Interviewer: This site on a plasmid stabilization protein from Bacillota mixes charged side chains, hydrophobic helix surfaces and an exposed strand. How does a nanobody satisfy all three?

The target sequence is: MMFTLRFSRQAHKFLEKQPLDVRHRIRMALLELAKNPLANRQVKRLAGTDELLRLRIGDFRVVFSIEQEELLILIIAIGNRGDIYRRL

The starting nanobody is: QVQLVETGGGLVQPGGSLRLSCTASGFTFSKSDMNWVRQAPGKGLEWLSGINGNGDNTYYADSVKGRFTISRDNAKNTLYLQMNSLQPDDTAVYFCAKIETIYDPPKPIFEIKVYWGQGTQVTVSS

In silico complex, binder last:
Amino acid sequence: MMFTLRFSRQAHKFLEKQPLDVRHRIRMALLELAKNPLANRQVKRLAGTDELLRLRIGDFRVVFSIEQEELLILIIAIGNRGDIYRRL
Amino acid sequence: QVQLVETGGGLVQPGGSLRLSCTASGFTFSKSDMNWVRQAPGKGLEWLSGINGNGDNTYYADSVKGRFTISRDNAKNTLYLQMNSLQPDDTAVYFCAKIETIYDPPKPIFEIKVYWGQGTQVTVSS
Repeated sequence: MMFTLRFSRQAHKFLEKQPLDVRHRIRMALLELAKNPLANRQVKRLAGTDELLRLRIGDFRVVFSIEQEELLILIIAIGNRGDIYRRL
Repeated sequence: QVQLVETGGGLVQPGGSLRLSCTASGFTFSKSDMNWVRQAPGKGLEWLSGINGNGDNTYYADSVKGRFTISRDNAKNTLYLQMNSLQPDDTAVYFCAKIETIYDPPKPIFEIKVYWGQGTQVTVSS
């Protein structure tokens, strides 16, 4: 069972700015997340929140939330590990 | 209805070559970017290569640069992947993929939609 991935405007714009190979590497990791988000070992709860999660992809971080009942993952922000939390 | 069918997989020895084909229907192939993706046993998805609609721009992951060549024949609605210098860690199911971003105008939200074929198995083994 696969979750639907939806992207905020910030996350979409971030991806569009990346070189194509980086964009696809992030996309592949997000598709793997969508297969089973709760079993993904690169996922952790974002410190300081109860509902936000973080996926690690190399030097990139993805902040997201899960709407389990709707099988929906909302990608709230994507950025480099040093910058990601400024965008929240 | 988008349909993608991969063929050309098989068993090869290390150093060998294979050419994969993907026949497309249900959309305007010549206007669509296309991609090759693989999944090794027990591993995640790996994007390998992409090509734009008219074939002028090709892109490769570092893991396959110099060994794999993507191409397309828009008259035959067919995407190709020529794979040379194959090694055991190239063993995987190979998928042809159409990846698109869908904008939902009622909300400022974007969605990725991926169309896959059934895949074709490539096994590199002595």

Designer: It starts with framework residues against a target helix and CDR3 reaching across to the strand. Every structure and outcome here is computed, with nothing measured in a lab. Numbering runs sequentially along each chain, and each step is compared with the parent sequence, meaning the best design so far.

Interviewer: In the binder's CDR3, V114 rests against target L31. Does V114L make this a weaker binder?

Designer: Yes, a much weaker one in the prediction, with no reliable bound arrangement. Leucine is still hydrophobic, so its extra length or different branching may be the trouble.

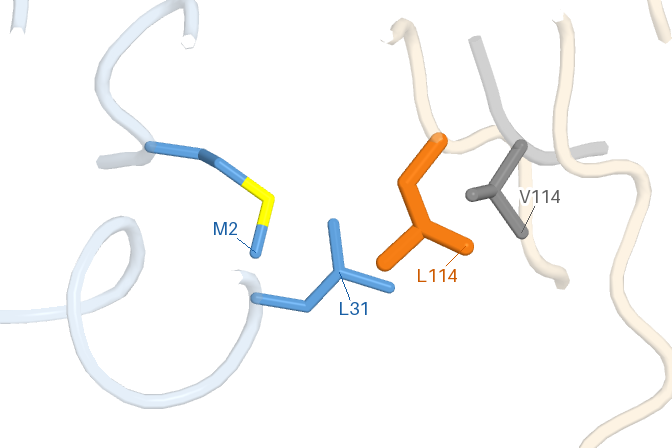
V114L is shown near target M2 and L31, with the old side chain gray, the new one orange and target residues blue. In every panel, a dashed line is a polar contact in that particular model; the description keeps to bonds found in a majority of the models.

Interviewer: CDR3's I99 lies against target R27. Should I prioritize I99V?

Designer: No, predicted binding falls sharply, and the binder's placement becomes uncertain. Valine is one carbon smaller and may leave a gap beside the arginine.

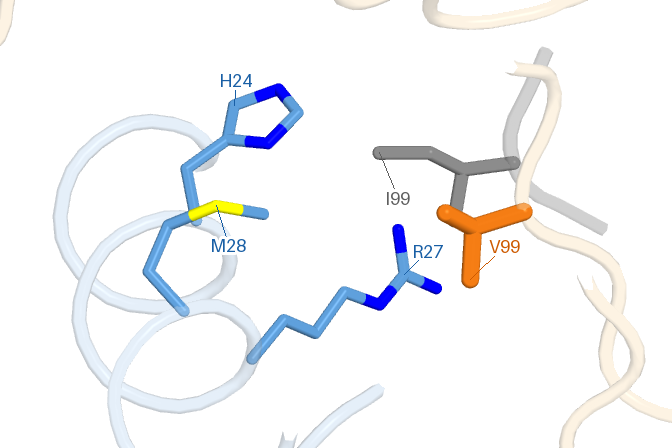
I99V is shown with target H24, R27 and M28.

Interviewer: P106, also in CDR3, has no consistent contact with the target. Is P106D an upgrade?

Designer: No, a predicted downgrade, without a dependable pose. Proline restricts the backbone, so it may help shape the loop for its neighbors.

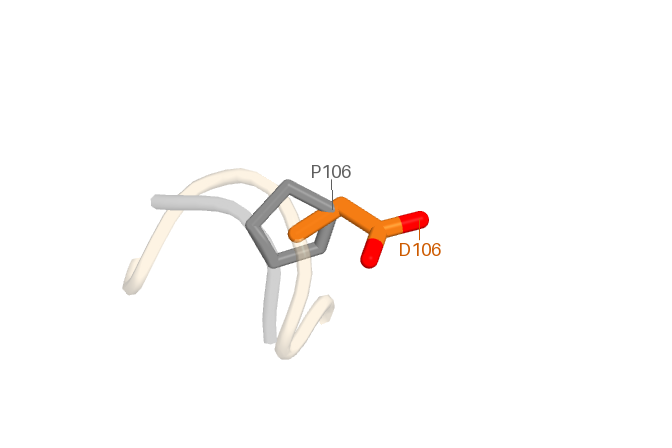
P106D is shown with no target residue close enough to draw.

Interviewer: The binder's K31, in CDR1, makes no lasting target contact. Would a K31L variant lose grip?

Designer: No, its modelled grip stays about the same. Leucine finds no partner either, and the starting design remains the parent sequence.

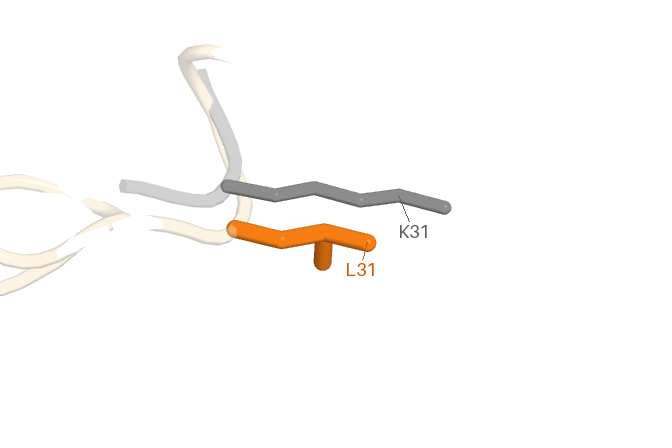
K31L is shown with no target residue in drawing range.

Interviewer: Y59 in CDR2 touches target L20. What's Y59W likely to do to binding?

Designer: Likely nothing, by the prediction. Tryptophan covers the same leucine, and binder I99 picks up target H24, with no evident benefit. Tyrosine stays.

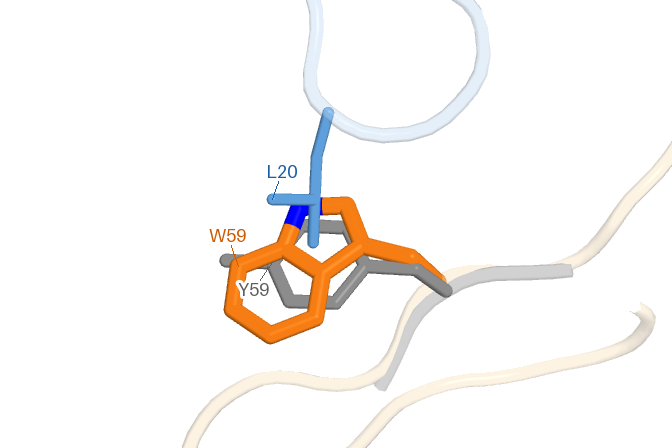
Y59W is shown beside target L20.

Interviewer: CDR3's T101 only grazes target H12 and R27. Choose one label for T101L: beneficial, detrimental or neutral.

Designer: Detrimental, and strongly so in the prediction. No convincing complex emerges. A larger, nonpolar side chain may fit poorly among these polar neighbors.

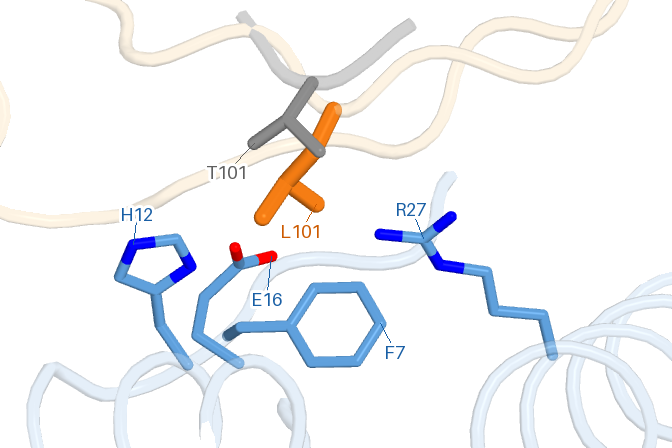
T101L is shown with target F7, H12, E16 and R27.

Interviewer: Back at binder I99, against target R27, can you tell me whether I99L weakens binding?

Designer: Yes, predicted binding is far weaker, and the pose is unresolved. Leucine matches isoleucine in size, so together with the valine result this suggests that exact shape matters.

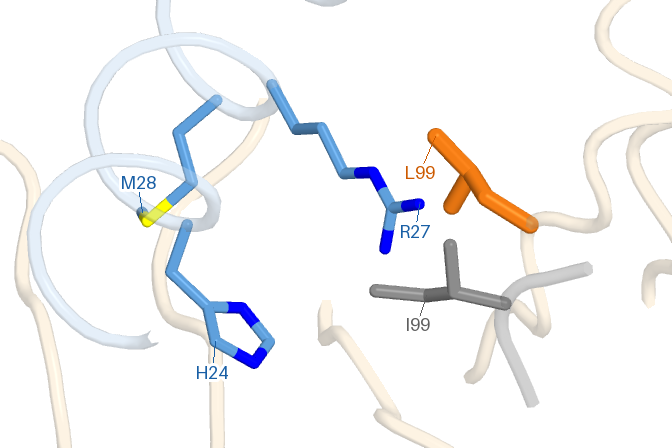
I99L is shown with target H24, R27 and M28.

Interviewer: E111 in CDR3 touches target T4 and forms a salt bridge with target R6. Should I prioritize E111V?

Designer: No, deprioritize it, as computed binding drops steeply. Valine cannot form that bridge, but without a trustworthy structure I can't separate charge from shape as the cause.

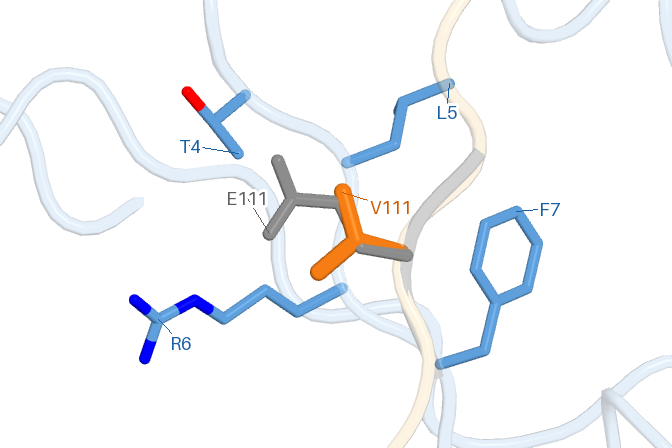
E111V is shown with target T4, L5, R6 and F7.

Interviewer: Nearby in the loop, I109 leans on target R6. Is I109T an upgrade?

Designer: Yes, a predicted upgrade, and it enters the parent sequence. Threonine still lies against R6, now hydrogen bonds to it, and also touches target F7. Its hydroxyl probably suits the arginine better than pure hydrocarbon does.

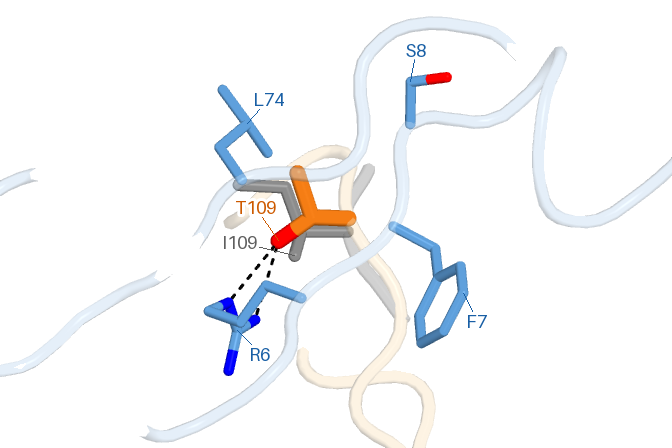
I109T is shown with target R6, F7, S8 and L74.

Interviewer: CDR3's F110 pairs its backbone with that of target F7 and contacts target R9 and H12. Would F110Y loosen the grip?

Designer: No, the expected grip is about equal. The backbone hydrogen bond and H12 contact persist, though the R9 contact drops out. The hydroxyl seems to add little, so phenylalanine stays.

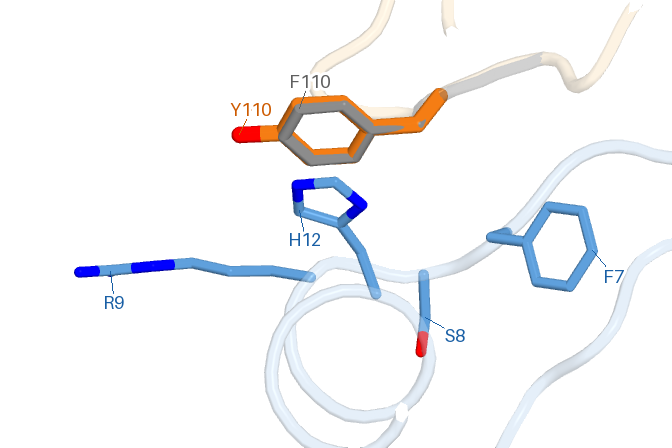
F110Y is shown with target F7, S8, R9 and H12.

Interviewer: N35 in CDR1 just brushes target H24. What's N35P likely to do?

Designer: Likely diminish predicted binding. Proline still brushes H24, while binder D33 gains a salt bridge to target R23 and binder Y59 meets target D21. However, framework V37 and L45 lose target M28, and framework W47 loses D21. Proline may distort the backbone supporting that face.

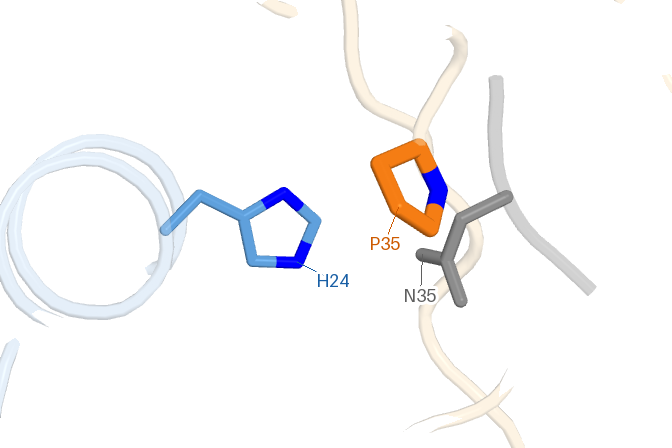
N35P is shown beside target H24.

Interviewer: In the current parent sequence, binder T101 hydrogen bonds to target R27. Is T101Y beneficial, detrimental or neutral?

Designer: Detrimental, by a large computed margin. Tyrosine keeps a hydrogen bond to R27 and lies against it, while binder W47 loses target D21. Those contacts hardly explain the drop, though both leucine and tyrosine point to limited room here.

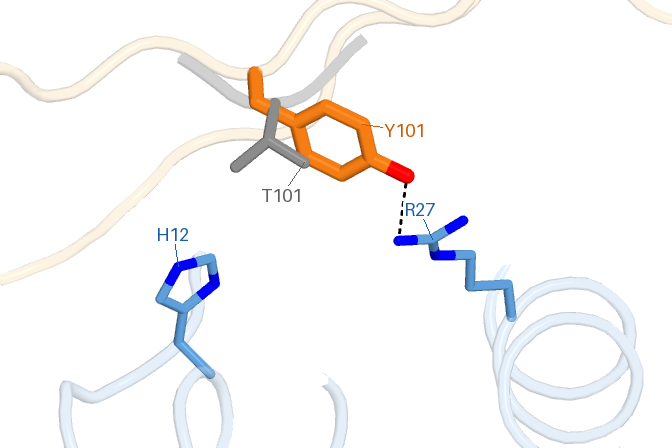
T101Y is shown with target H12 and R27.

Interviewer: P108 in CDR3 makes only glancing contact with target F7 and R9. Does P108D give a weaker binder?

Designer: Not weaker; it is predicted to be far stronger, and it joins I109T in the parent sequence. Aspartate forms a salt bridge with R9, and binder Y103 gains a hydrogen bond to the same arginine. Giving that positive charge two partners plausibly explains the gain.

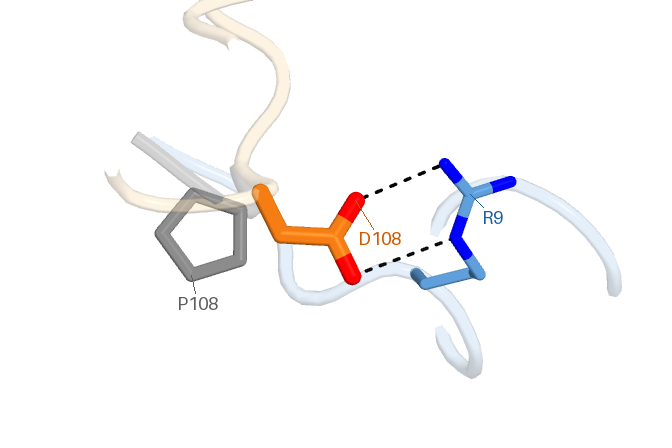
P108D is shown beside target R9.

Interviewer: CDR3's D104 sits against target R6 in a salt bridge. Should I prioritize D104R?

Designer: No particular reason, since predicted binding is about unchanged. The substitution puts two positive charges close together, and binder T109 trades its hydrogen bond to R6 for simple contact. The contacts don't explain why this is tolerated. Aspartate stays.

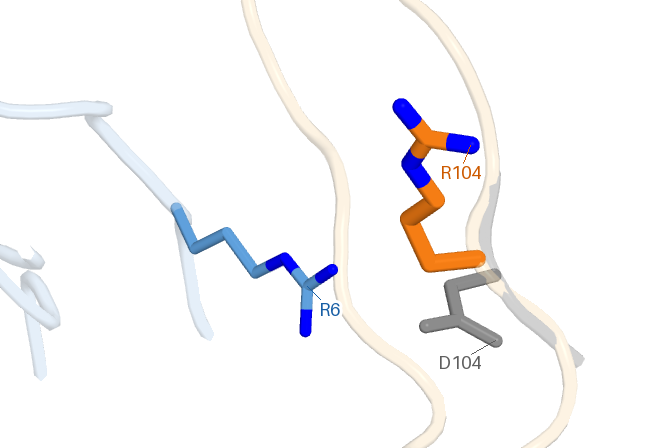
D104R is shown beside target R6.

Interviewer: Binder E111 still touches target T4 and bridges to target R6. Is E111I an upgrade?

Designer: No, more of a predicted sidegrade, so it isn't kept. Isoleucine and binder T109 both settle against R6. The bridge appears dispensable here, despite the valine result. Both the side chain and the parent sequence differ between those steps, so either could account for the contrast.

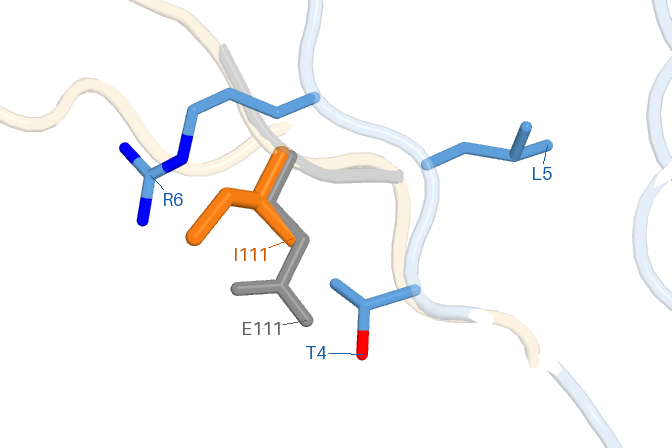
E111I is shown with target T4, L5 and R6.

Interviewer: I112 in CDR3 nestles against target F7 and R27. If the I112L variant were made, would it lose grip?

Designer: No, its modelled grip tightens, and the substitution is carried forward. Leucine keeps R27, exchanges F7 for target L5 and L31, and forms a backbone-to-backbone hydrogen bond with L5. Binder E111 also gains packing against target R6. The changed branching probably lets the loop sit better along the strand.

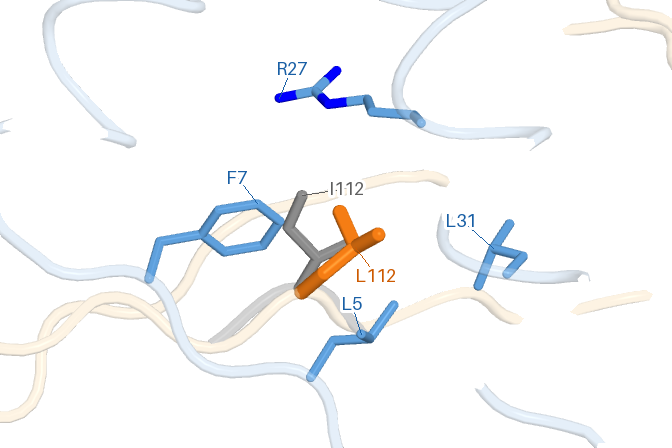
I112L is shown with target L5, F7, R27 and L31.

Interviewer: Binder Y59 still touches target L20. What's Y59W likely to do in this parent sequence?

Designer: Likely nothing, as predicted before. Tryptophan keeps the L20 contact, and its larger ring system appears to offer no advantage.

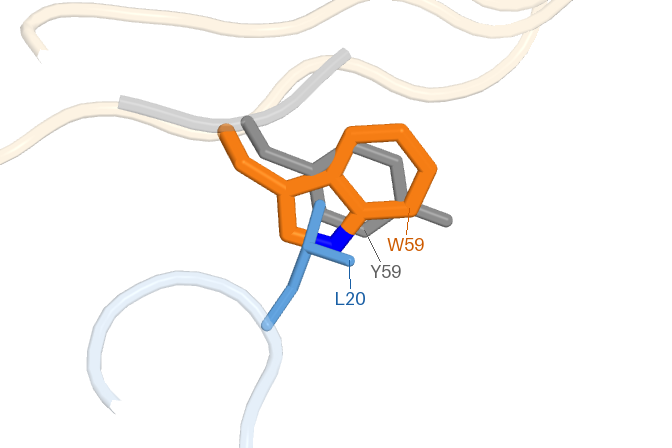
Y59W is shown next to target L20.

Interviewer: And which label fits Y59F, at that same contact with target L20?

Designer: Neutral, as computed, so tyrosine stays. Phenylalanine touches L20, and binder W47 now does too. The tyrosine hydroxyl seems unnecessary against this hydrophobic partner.

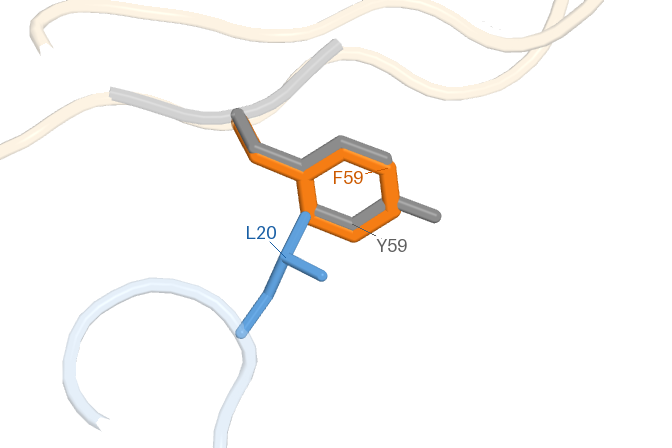
Y59F is shown beside target L20.

Interviewer: Binder T109 hydrogen bonds to target R6. Would T109D weaken binding?

Designer: No, the prediction is roughly equivalent, and threonine stays. Aspartate lies against R6 and forms a salt bridge, while binder L112 gains target F7. Either polar partner seems to satisfy the arginine.

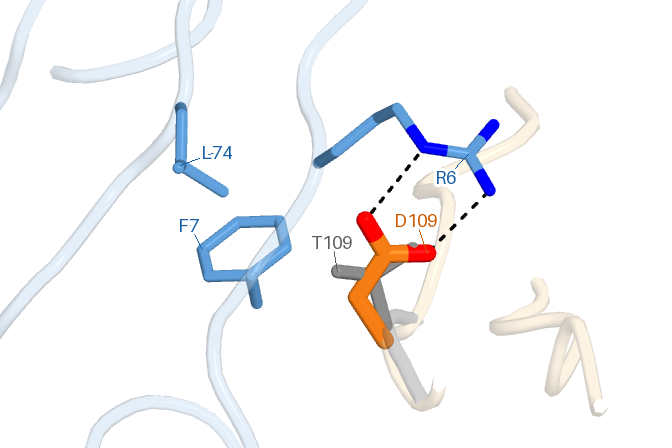
T109D is shown with target R6, F7 and L74.

Interviewer: Which design comes out best overall?

Designer: The one carrying P108D, I109T and I112L, which is predicted to bind far better than the start, with a confidently modelled interface.

Its sequence is: QVQLVETGGGLVQPGGSLRLSCTASGFTFSKSDMNWVRQAPGKGLEWLSGINGNGDNTYYADSVKGRFTISRDNAKNTLYLQMNSLQPDDTAVYFCAKIETIYDPPKDTFELKVYWGQGTQVTVSS

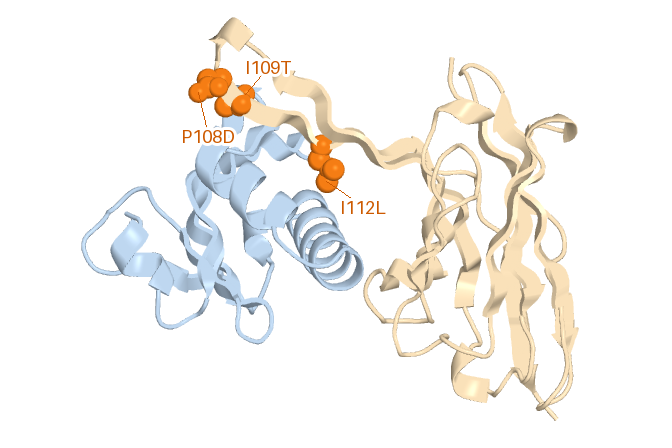
The whole final complex is shown with the target pale blue, the binder pale orange and the side chains that differ from the start as orange spheres.

Interviewer: So what does this target want from a binder?

Designer: The predictions favor a CDR3 that follows the target strand and offers polar partners to nearby arginines. That means aspartate at binder position 108 for target R9, and threonine or aspartate at 109 for target R6. Phenylalanine or tyrosine at 110 and leucine at 112 combine side-chain packing with backbone hydrogen bonds to target F7 and L5.

On the helix, binder V37, L45 and W47 cover target M28, while binder V114 and W116 meet target L31. Any of the three aromatics tried at binder position 59 serves target L20.

The predictions also favor keeping the binder's I99, T101, P106 and V114, and avoiding proline at 35. Even conservative substitutions at 99 and 114 are costly, as is bulk at 101. The salt bridges from 104 and 111 can each be given up in an improved parent sequence, but glutamate remains the safer choice at 111, given how poorly valine fares in the starting design.